Side-chain replacements in a minibinder against a nitrogen fixation protein

The target was a nitrogen fixation protein from Candidatus Thiodictyon syntrophicum.

Target sequence: MKIAIATKDYTRVAGHAGQARHWLLYDSEAQGPQPVRVELPKAQVFHHWEGEGPHPLDGICAIVAGSAGEGFRRRMAKQGVELLLTGEPDADRALRSVLSGEVLPDPGFDPGMLLCRLRDLFSKH

Starting minibinder: SYPTEDEIRYIVRREPRLASPENERDFLRFHRLFEMPRRGERLSRAEMQEFQRLYYKFDRIISQ

In silico complex, binder last:
Amino acid sequence: MKIAIATKDYTRVAGHAGQARHWLLYDSEAQGPQPVRVELPKAQVFHHWEGEGPHPLDGICAIVAGSAGEGFRRRMAKQGVELLLTGEPDADRALRSVLSGEVLPDPGFDPGMLLCRLRDLFSKH
Amino acid sequence: SYPTEDEIRYIVRREPRLASPENERDFLRFHRLFEMPRRGERLSRAEMQEFQRLYYKFDRIISQ
Repeated sequence: MKIAIATKDYTRVAGHAGQARHWLLYDSEAQGPQPVRVELPKAQVFHHWEGEGPHPLDGICAIVAGSAGEGFRRRMAKQGVELLLTGEPDADRALRSVLSGEVLPDPGFDPGMLLCRLRDLFSKH
Repeated sequence: SYPTEDEIRYIVRREPRLASPENERDFLRFHRLFEMPRRGERLSRAEMQEFQRLYYKFDRIISQ
């Protein structure tokens, strides 16, 4: 079982999965520490990738990301890859939630923005 | 940047939709849960469930 997490920097879950270069890859059958960090070459970023030859993320059954375009969603559906969209900001926690079967936060889950909105109330006074 | 605990107390006490001892306690708890990952601490399953519950509670109040 292989699961990939789209990240900004291997620690924060990224939006725009089709544009992500930095991925965490979990492989239940691999030896060694998991997950591993994978940086995609520009030509193999999914937005640019035409599907010719081997890909570093071949064989994944699921992708976790903050958002994805409609074309990317259709492509993953055709390949039988489950796309899990979430507002979880921490990539390691997102992976652990998928593996444990815990529900991931909705894509709109944004605790930092909520705190900023509270602070905006202060600014009005 | 994000409000401090003292700022949260001040704002909550002055916002009619939030002004109660329960909501002040809950918002401060929410802030503490928010800060744990930023200090390198992991939330337990129960703490993450609480964090999400408090998020939903206050998002309904503030974002309406």

All structures and changes in binding described here were predicted by computation, and none was measured.

The first step combined L18V and Y55G in the starting design, the initial baseline. The binder's loop residue L18 only grazed target L118, whereas Y55, in helix 3, lay against target F109, D110, P111 and L114 and hydrogen-bonded to the backbone of G108 and D110. The variant ranked far lower and was discarded. No reliable pose was obtained. Loss of the tyrosine's ring and hydroxyl was the likelier cause, although neither replacement was tested alone.

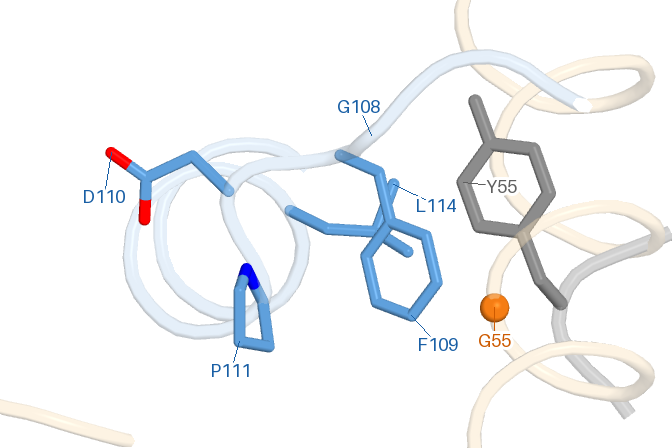
Y55G beside target G108, F109, D110, P111 and L114, with the old side chain gray, the new one orange and target residues blue, as in all close-ups. In every panel, a dashed line is a polar contact in that particular model; a bond that most other predictions lack is treated as absent in the text.

Y2H and F30M were tried next. Y2, near the binder's N-terminus, rested on target G112 and C116, and F30, in helix 2, on P111, L114 and L115. The predicted effect was strongly negative, and the pair was dropped. The binder could not be placed with confidence. A more polar ring and a flexible chain may have covered this nonpolar surface poorly, but their contributions could not be separated.

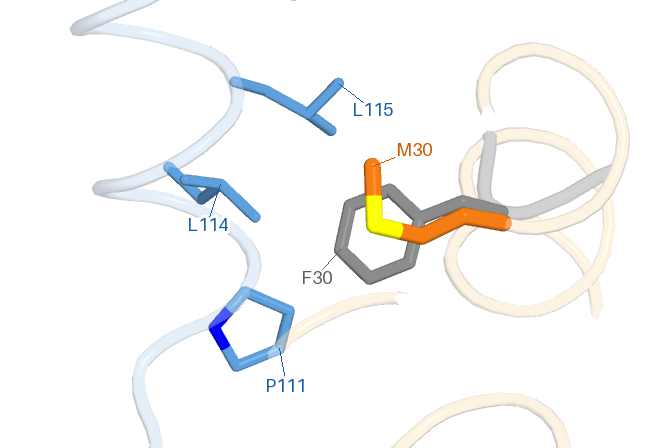
F30M, overlaid on the earlier design's pose, with target P111, L114 and L115.

The following step introduced M48F and Q52M in helix 3. M48 had only brushed target E88 and R93, while Q52 lay against P105 and F109. This variant outperformed the baseline in silico and replaced it. F48 now packed against target R93 and F109, M52 kept the glutamine's partners, and binder Y56 gained a hydrogen bond to the backbone of target D106. Together, the larger ring and the less polar chain probably suited the hydrophobic patch around F109.

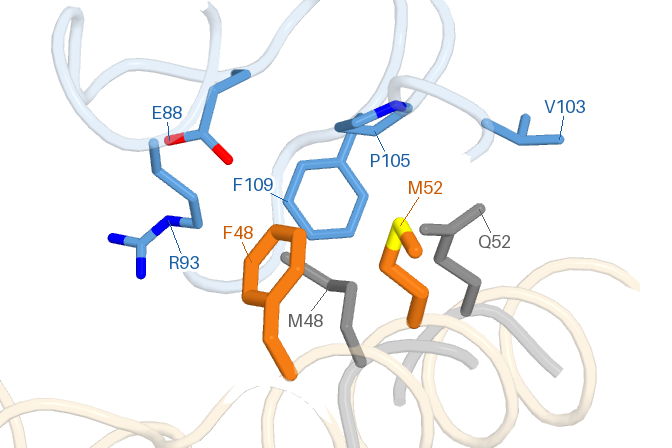
Q52M and M48F with target E88, R93, V103, P105 and F109.

In helix 2, F27K was paired with F34M. F27 had contacted target L118, and F34 had covered P111, G112 and L115. The modelled interaction became much weaker, so neither was kept. No dependable pose emerged. A charge beside a leucine and the loss of a flat ring over the target's proline and glycine were both plausible causes.

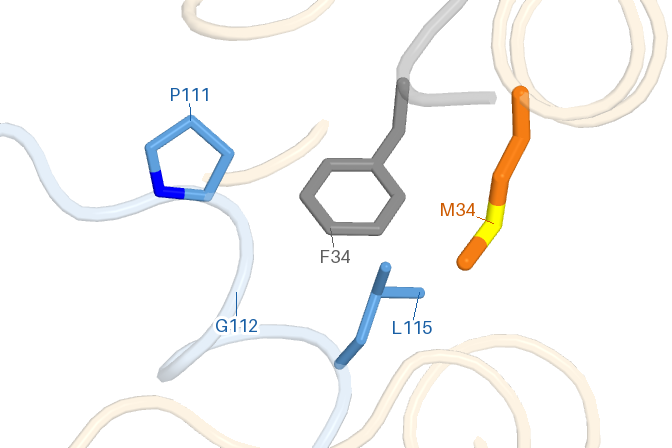
F34M, overlaid on the earlier design's pose, with target P111, G112 and L115.

P37E changed a helix 2 residue that had no consistent contact with the target. The replacement was expected to enhance affinity and entered the baseline. E37 formed a salt bridge with target R93, which probably explained the gain, though removing a proline may also have suited the helix.

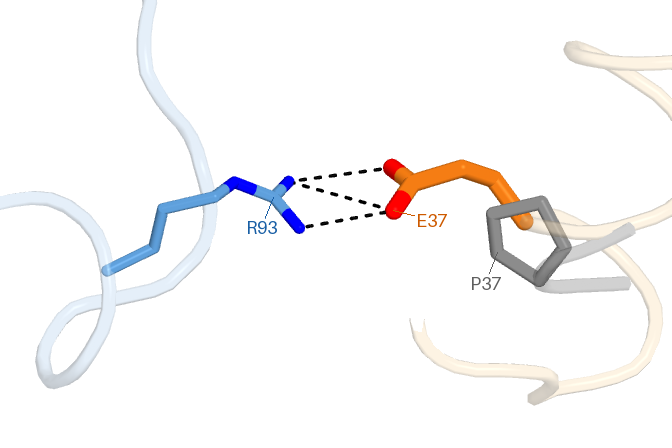
P37E with target R93.

H31K replaced a helix 2 histidine that leaned on target L115. The ranking was essentially unchanged, and H31 stayed. The lysine scarcely reached L115, while binder Y2 picked up contact with it, suggesting that the histidine's packing was dispensable.

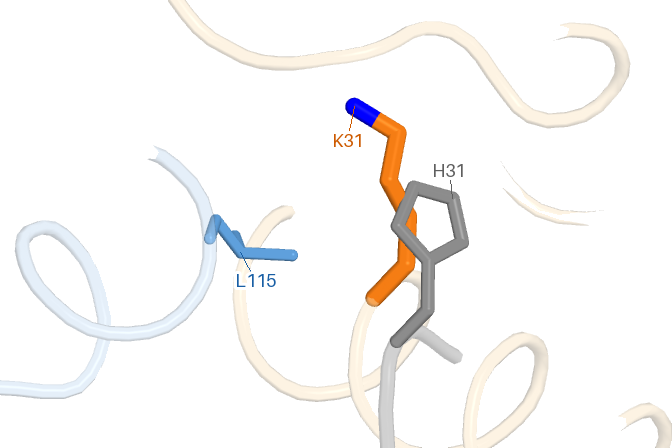
H31K with target L115.

In helix 1, V12L enlarged a side chain that lacked any stable target contact. The predicted effect was neutral, and the baseline stood. L12 just reached target L118, and binder Y2 and F27 gained contact with L115, but these additions were apparently too marginal to matter.

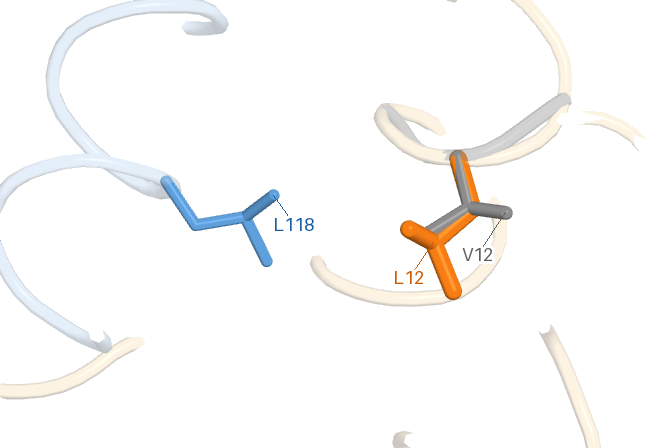
V12L with target L118.

Q49R and D59Y were then combined in helix 3, where Q49 skimmed target E102 and D59 skimmed L114. The variant ranked level with the baseline and was not adopted. R49 formed a salt bridge with E102, and Y59 lightly touched L114 and R117. An exposed ion pair may have been worth little in competition with water, or the two replacements may have offset each other.

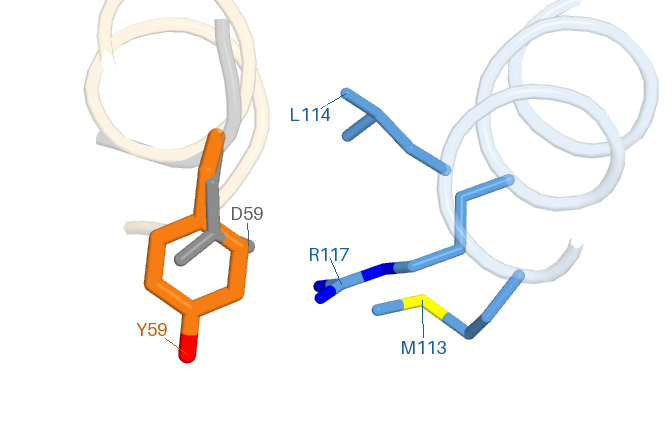
D59Y with target M113, L114 and R117.

F27L returned to the helix 2 phenylalanine that sat on target L118. The modelled interaction was about as strong as before, and F27 was retained. Leucine preserved the L118 contact. Elsewhere, binder I62 left target L114, and binder R42 moved away from the like charge of target R96. A nonpolar side chain at position 27 seemed sufficient, with or without a ring.

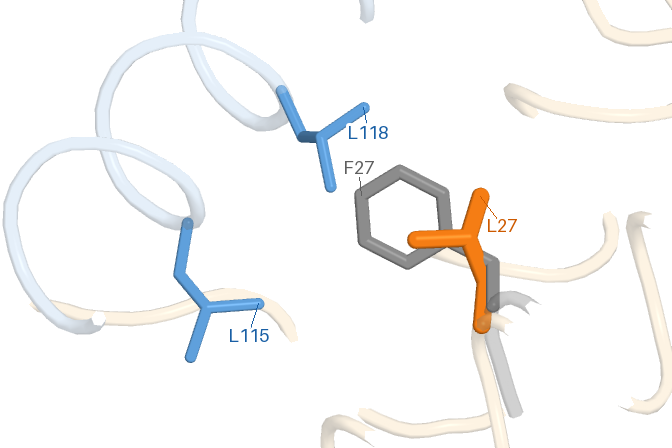
F27L with target L115 and L118.

The next step joined R45M to Q49R in helix 3. R45 had packed against target E102 and formed a salt bridge with it, while Q49 had barely reached that residue. The pair ranked higher and became the baseline. M45 lay against target R93 and R96, and R49 only grazed E102. In this design, binder R42 also formed salt bridges with target D90 and D92, as did binder D59 with target R117. Methionine plausibly fitted along the arginines' aliphatic stems without repelling their charges, although its effect was not isolated.

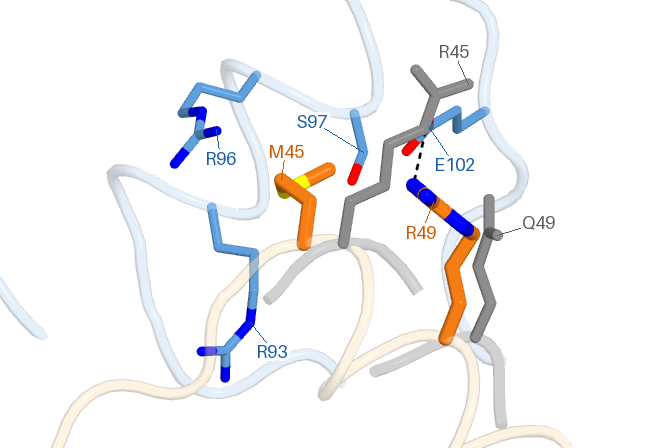
R45M and Q49R with target R93, R96, S97 and E102.

R42H was then tested with the reversion M45R. R42, in the loop before helix 3, had paired with target D90 and D92, and M45 had rested on R93 and R96. The variant underperformed in silico and was set aside. H42 made only glancing contact with target R96, as did R45 with S100 and E102, and binder Y2 lost a backbone hydrogen bond to target R119. Losing the salt bridges, the methionine packing or both could have accounted for the decline.

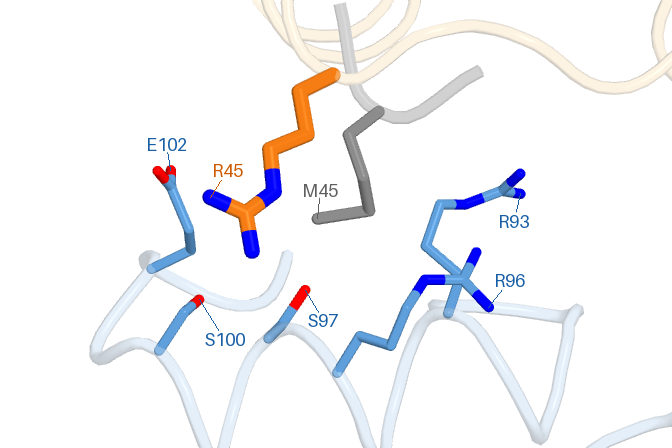
M45R with target R93, R96, S97, S100 and E102.

M52G removed the helix 3 side chain that covered target P105 and F109. This was expected to reduce affinity sharply, and M52 was kept. Glycine retained only a faint contact with F109. Since both glutamine and methionine had packed here, the position appeared to need a side chain long enough to reach the patch, and glycine may also have destabilized the helix.

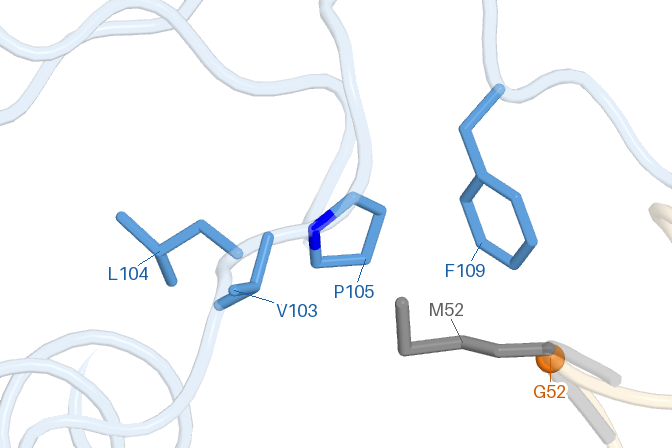
M52G with target V103, L104, P105 and F109.

R42N and D59L together replaced two charged residues, the loop arginine paired with target D90 and D92 and the helix 3 aspartate paired with R117. The predicted effect was negligible, and the baseline remained. N42 had no lasting target contact, L59 packed on target L114, and binder Y56 and I62 lost their packing on F109 and L114, respectively. The salt bridges thus seemed dispensable, unless the new leucine compensated for them. This pointed tentatively to position 45 as the source of the decline with R42H and M45R.

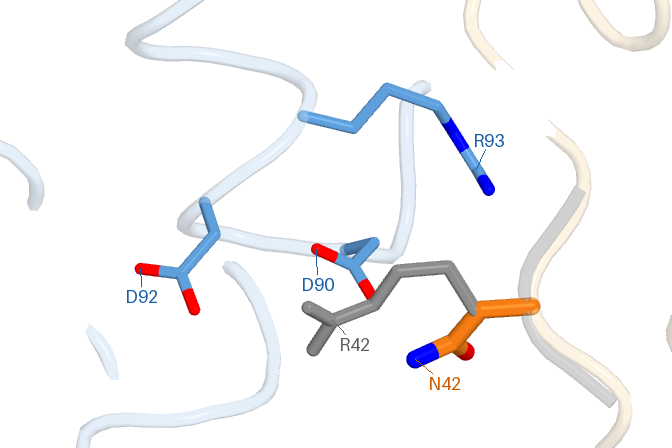
R42N with target D90, D92 and R93.

E15F altered a residue in the loop after helix 1 that lay against target L121. The variant performed like the baseline in silico and was not taken forward. F15 packed on the same leucine, so the ring apparently offered little beyond what the glutamate's methylene groups had supplied.

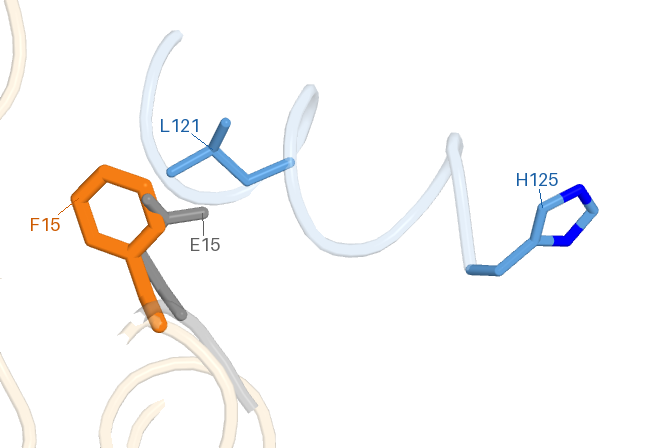
E15F with target L121 and H125.

In the same loop, E15D was combined with R17I. E15 had packed on target L121, which R17 only brushed. The ranking again held steady, and neither was retained. D15 hardly reached L121, I17 made no regular target contact, and binder S1 lost a hydrogen bond to target R119. This edge of the interface seemed to contribute little.

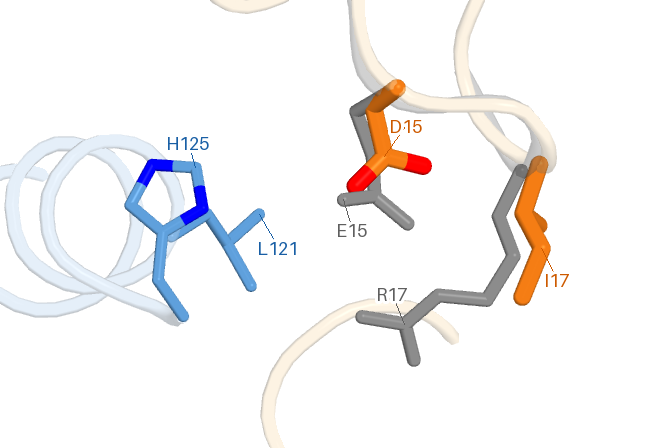
E15D and R17I with target L121 and H125.

L43K changed a residue in the loop before helix 3 that lightly touched target R93. The modelled interaction became weaker, and the leucine stayed. K43 was similarly peripheral, but the salt bridge between binder E37 and target R93 disappeared. The added positive charge may have repelled R93 or competed for E37.

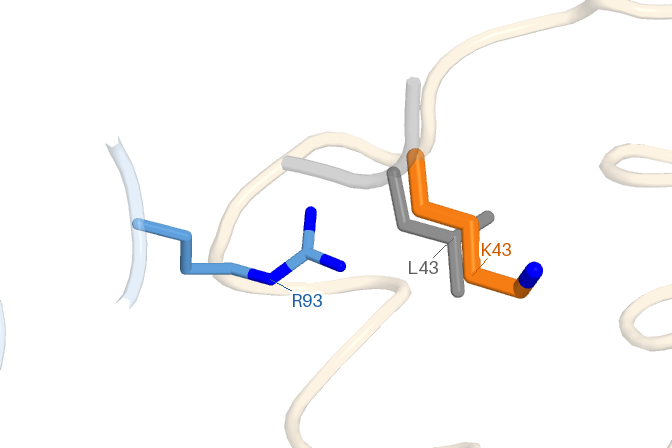
L43K with target R93.

F30L shortened the helix 2 residue that spanned target P111, L114 and L115. Little change in affinity was expected, and the baseline was kept. L30 retained only slight contact with L114, and binder Y2 lost its backbone hydrogen bond to target R119. The contacts did not explain this tolerance. The ring was evidently not essential, so the earlier large loss may have arisen from Y2H or from methionine in particular.

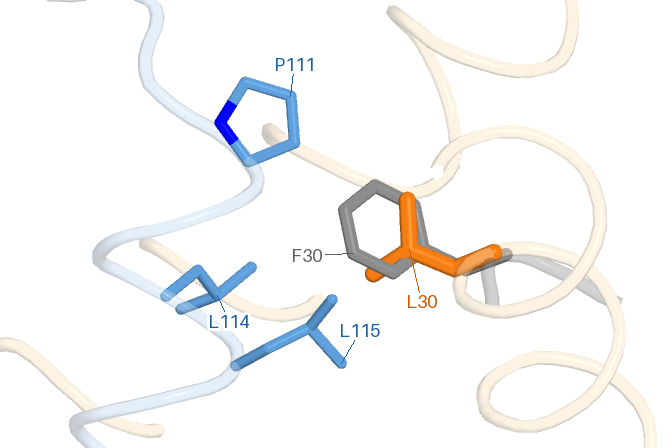
F30L with target P111, L114 and L115.

F48E and D59K were introduced together in helix 3. F48 had been nestled among target E88, R93, P105 and F109, and D59 had paired with R117. The variant ranked far lower and was rejected. E48 formed a salt bridge with R93 but sat near the like-charged E88 and no longer packed on P105 or F109, while K59 merely grazed target D106 and L114. Binder E15, R42 and M45 also lost contacts. Position 59 had tolerated uncharged residues, making loss of the ring the likelier cause, although lysine near target R117 may have contributed.

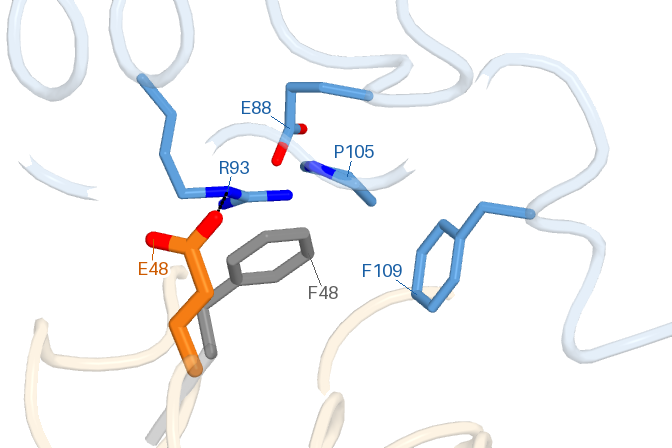
F48E with target E88, R93, P105 and F109.

Another helix 3 step combined F48M with R49E, replacing the same ring and the arginine that skimmed target E102. The predicted effect was negative, and the baseline was unchanged. M48 held on to target R93 and F109 but not E88 or P105, E49 lay near the negative charge of E102, and binder Y56 lost its packing on F109. Reduced packing and charge repulsion could each have played a part.

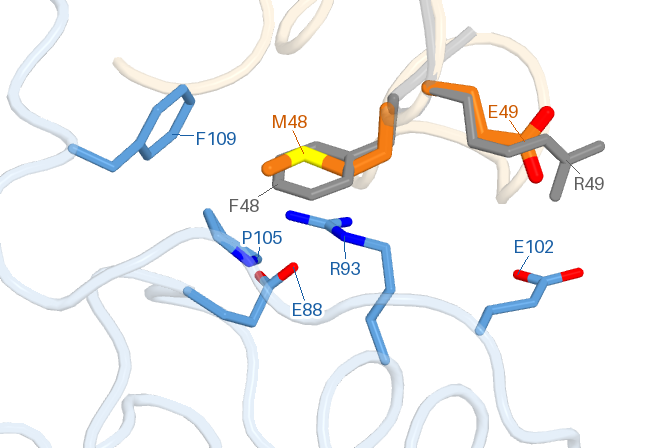
F48M and R49E with target E88, R93, E102, P105 and F109.

The best design overall carried P37E, R45M, M48F, Q49R and Q52M. It ranked far higher than the starting design, and its interface was predicted with confidence.

Final minibinder: SYPTEDEIRYIVRREPRLASPENERDFLRFHRLFEMERRGERLSMAEFREFMRLYYKFDRIISQ

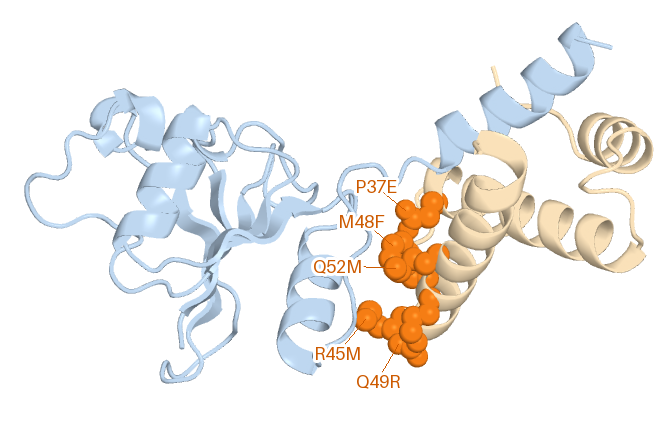
The whole final complex, with the target pale blue, the binder pale orange and side chains that differ from the start shown as orange spheres.

Overall, the predictions favored nonpolar coverage of the target from P105 and F109 through P111, L114, L115 and L118. On binder helix 3, this meant an aromatic ring at position 48, a long side chain such as methionine at 52, and tyrosine at 55, where it also hydrogen-bonded to the target backbone. Binder Y2 and F34 appeared worth preserving, while positions 27 and 30 each accepted leucine. Only position 52 among 2, 34, 48, 52 and 55 was tested alone, so the other preferences remained inferences from paired replacements. Binder I8, Y10 and I11, which covered target L118 and F122, were never varied.

Near target R93 and R96, the predictions favored glutamate at binder position 37 and, less certainly, methionine at 45. Extra bulk at 12 or 15 brought no predicted benefit, and positions 31, 42 and 59 appeared tolerant of some change. The predictions argued against glycine at 52 and lysine at 43 and, with the caution due to paired replacements, against glycine at 55, charged residues at the hydrophobic positions 27 and 48, and an acidic residue at 49 facing target E102.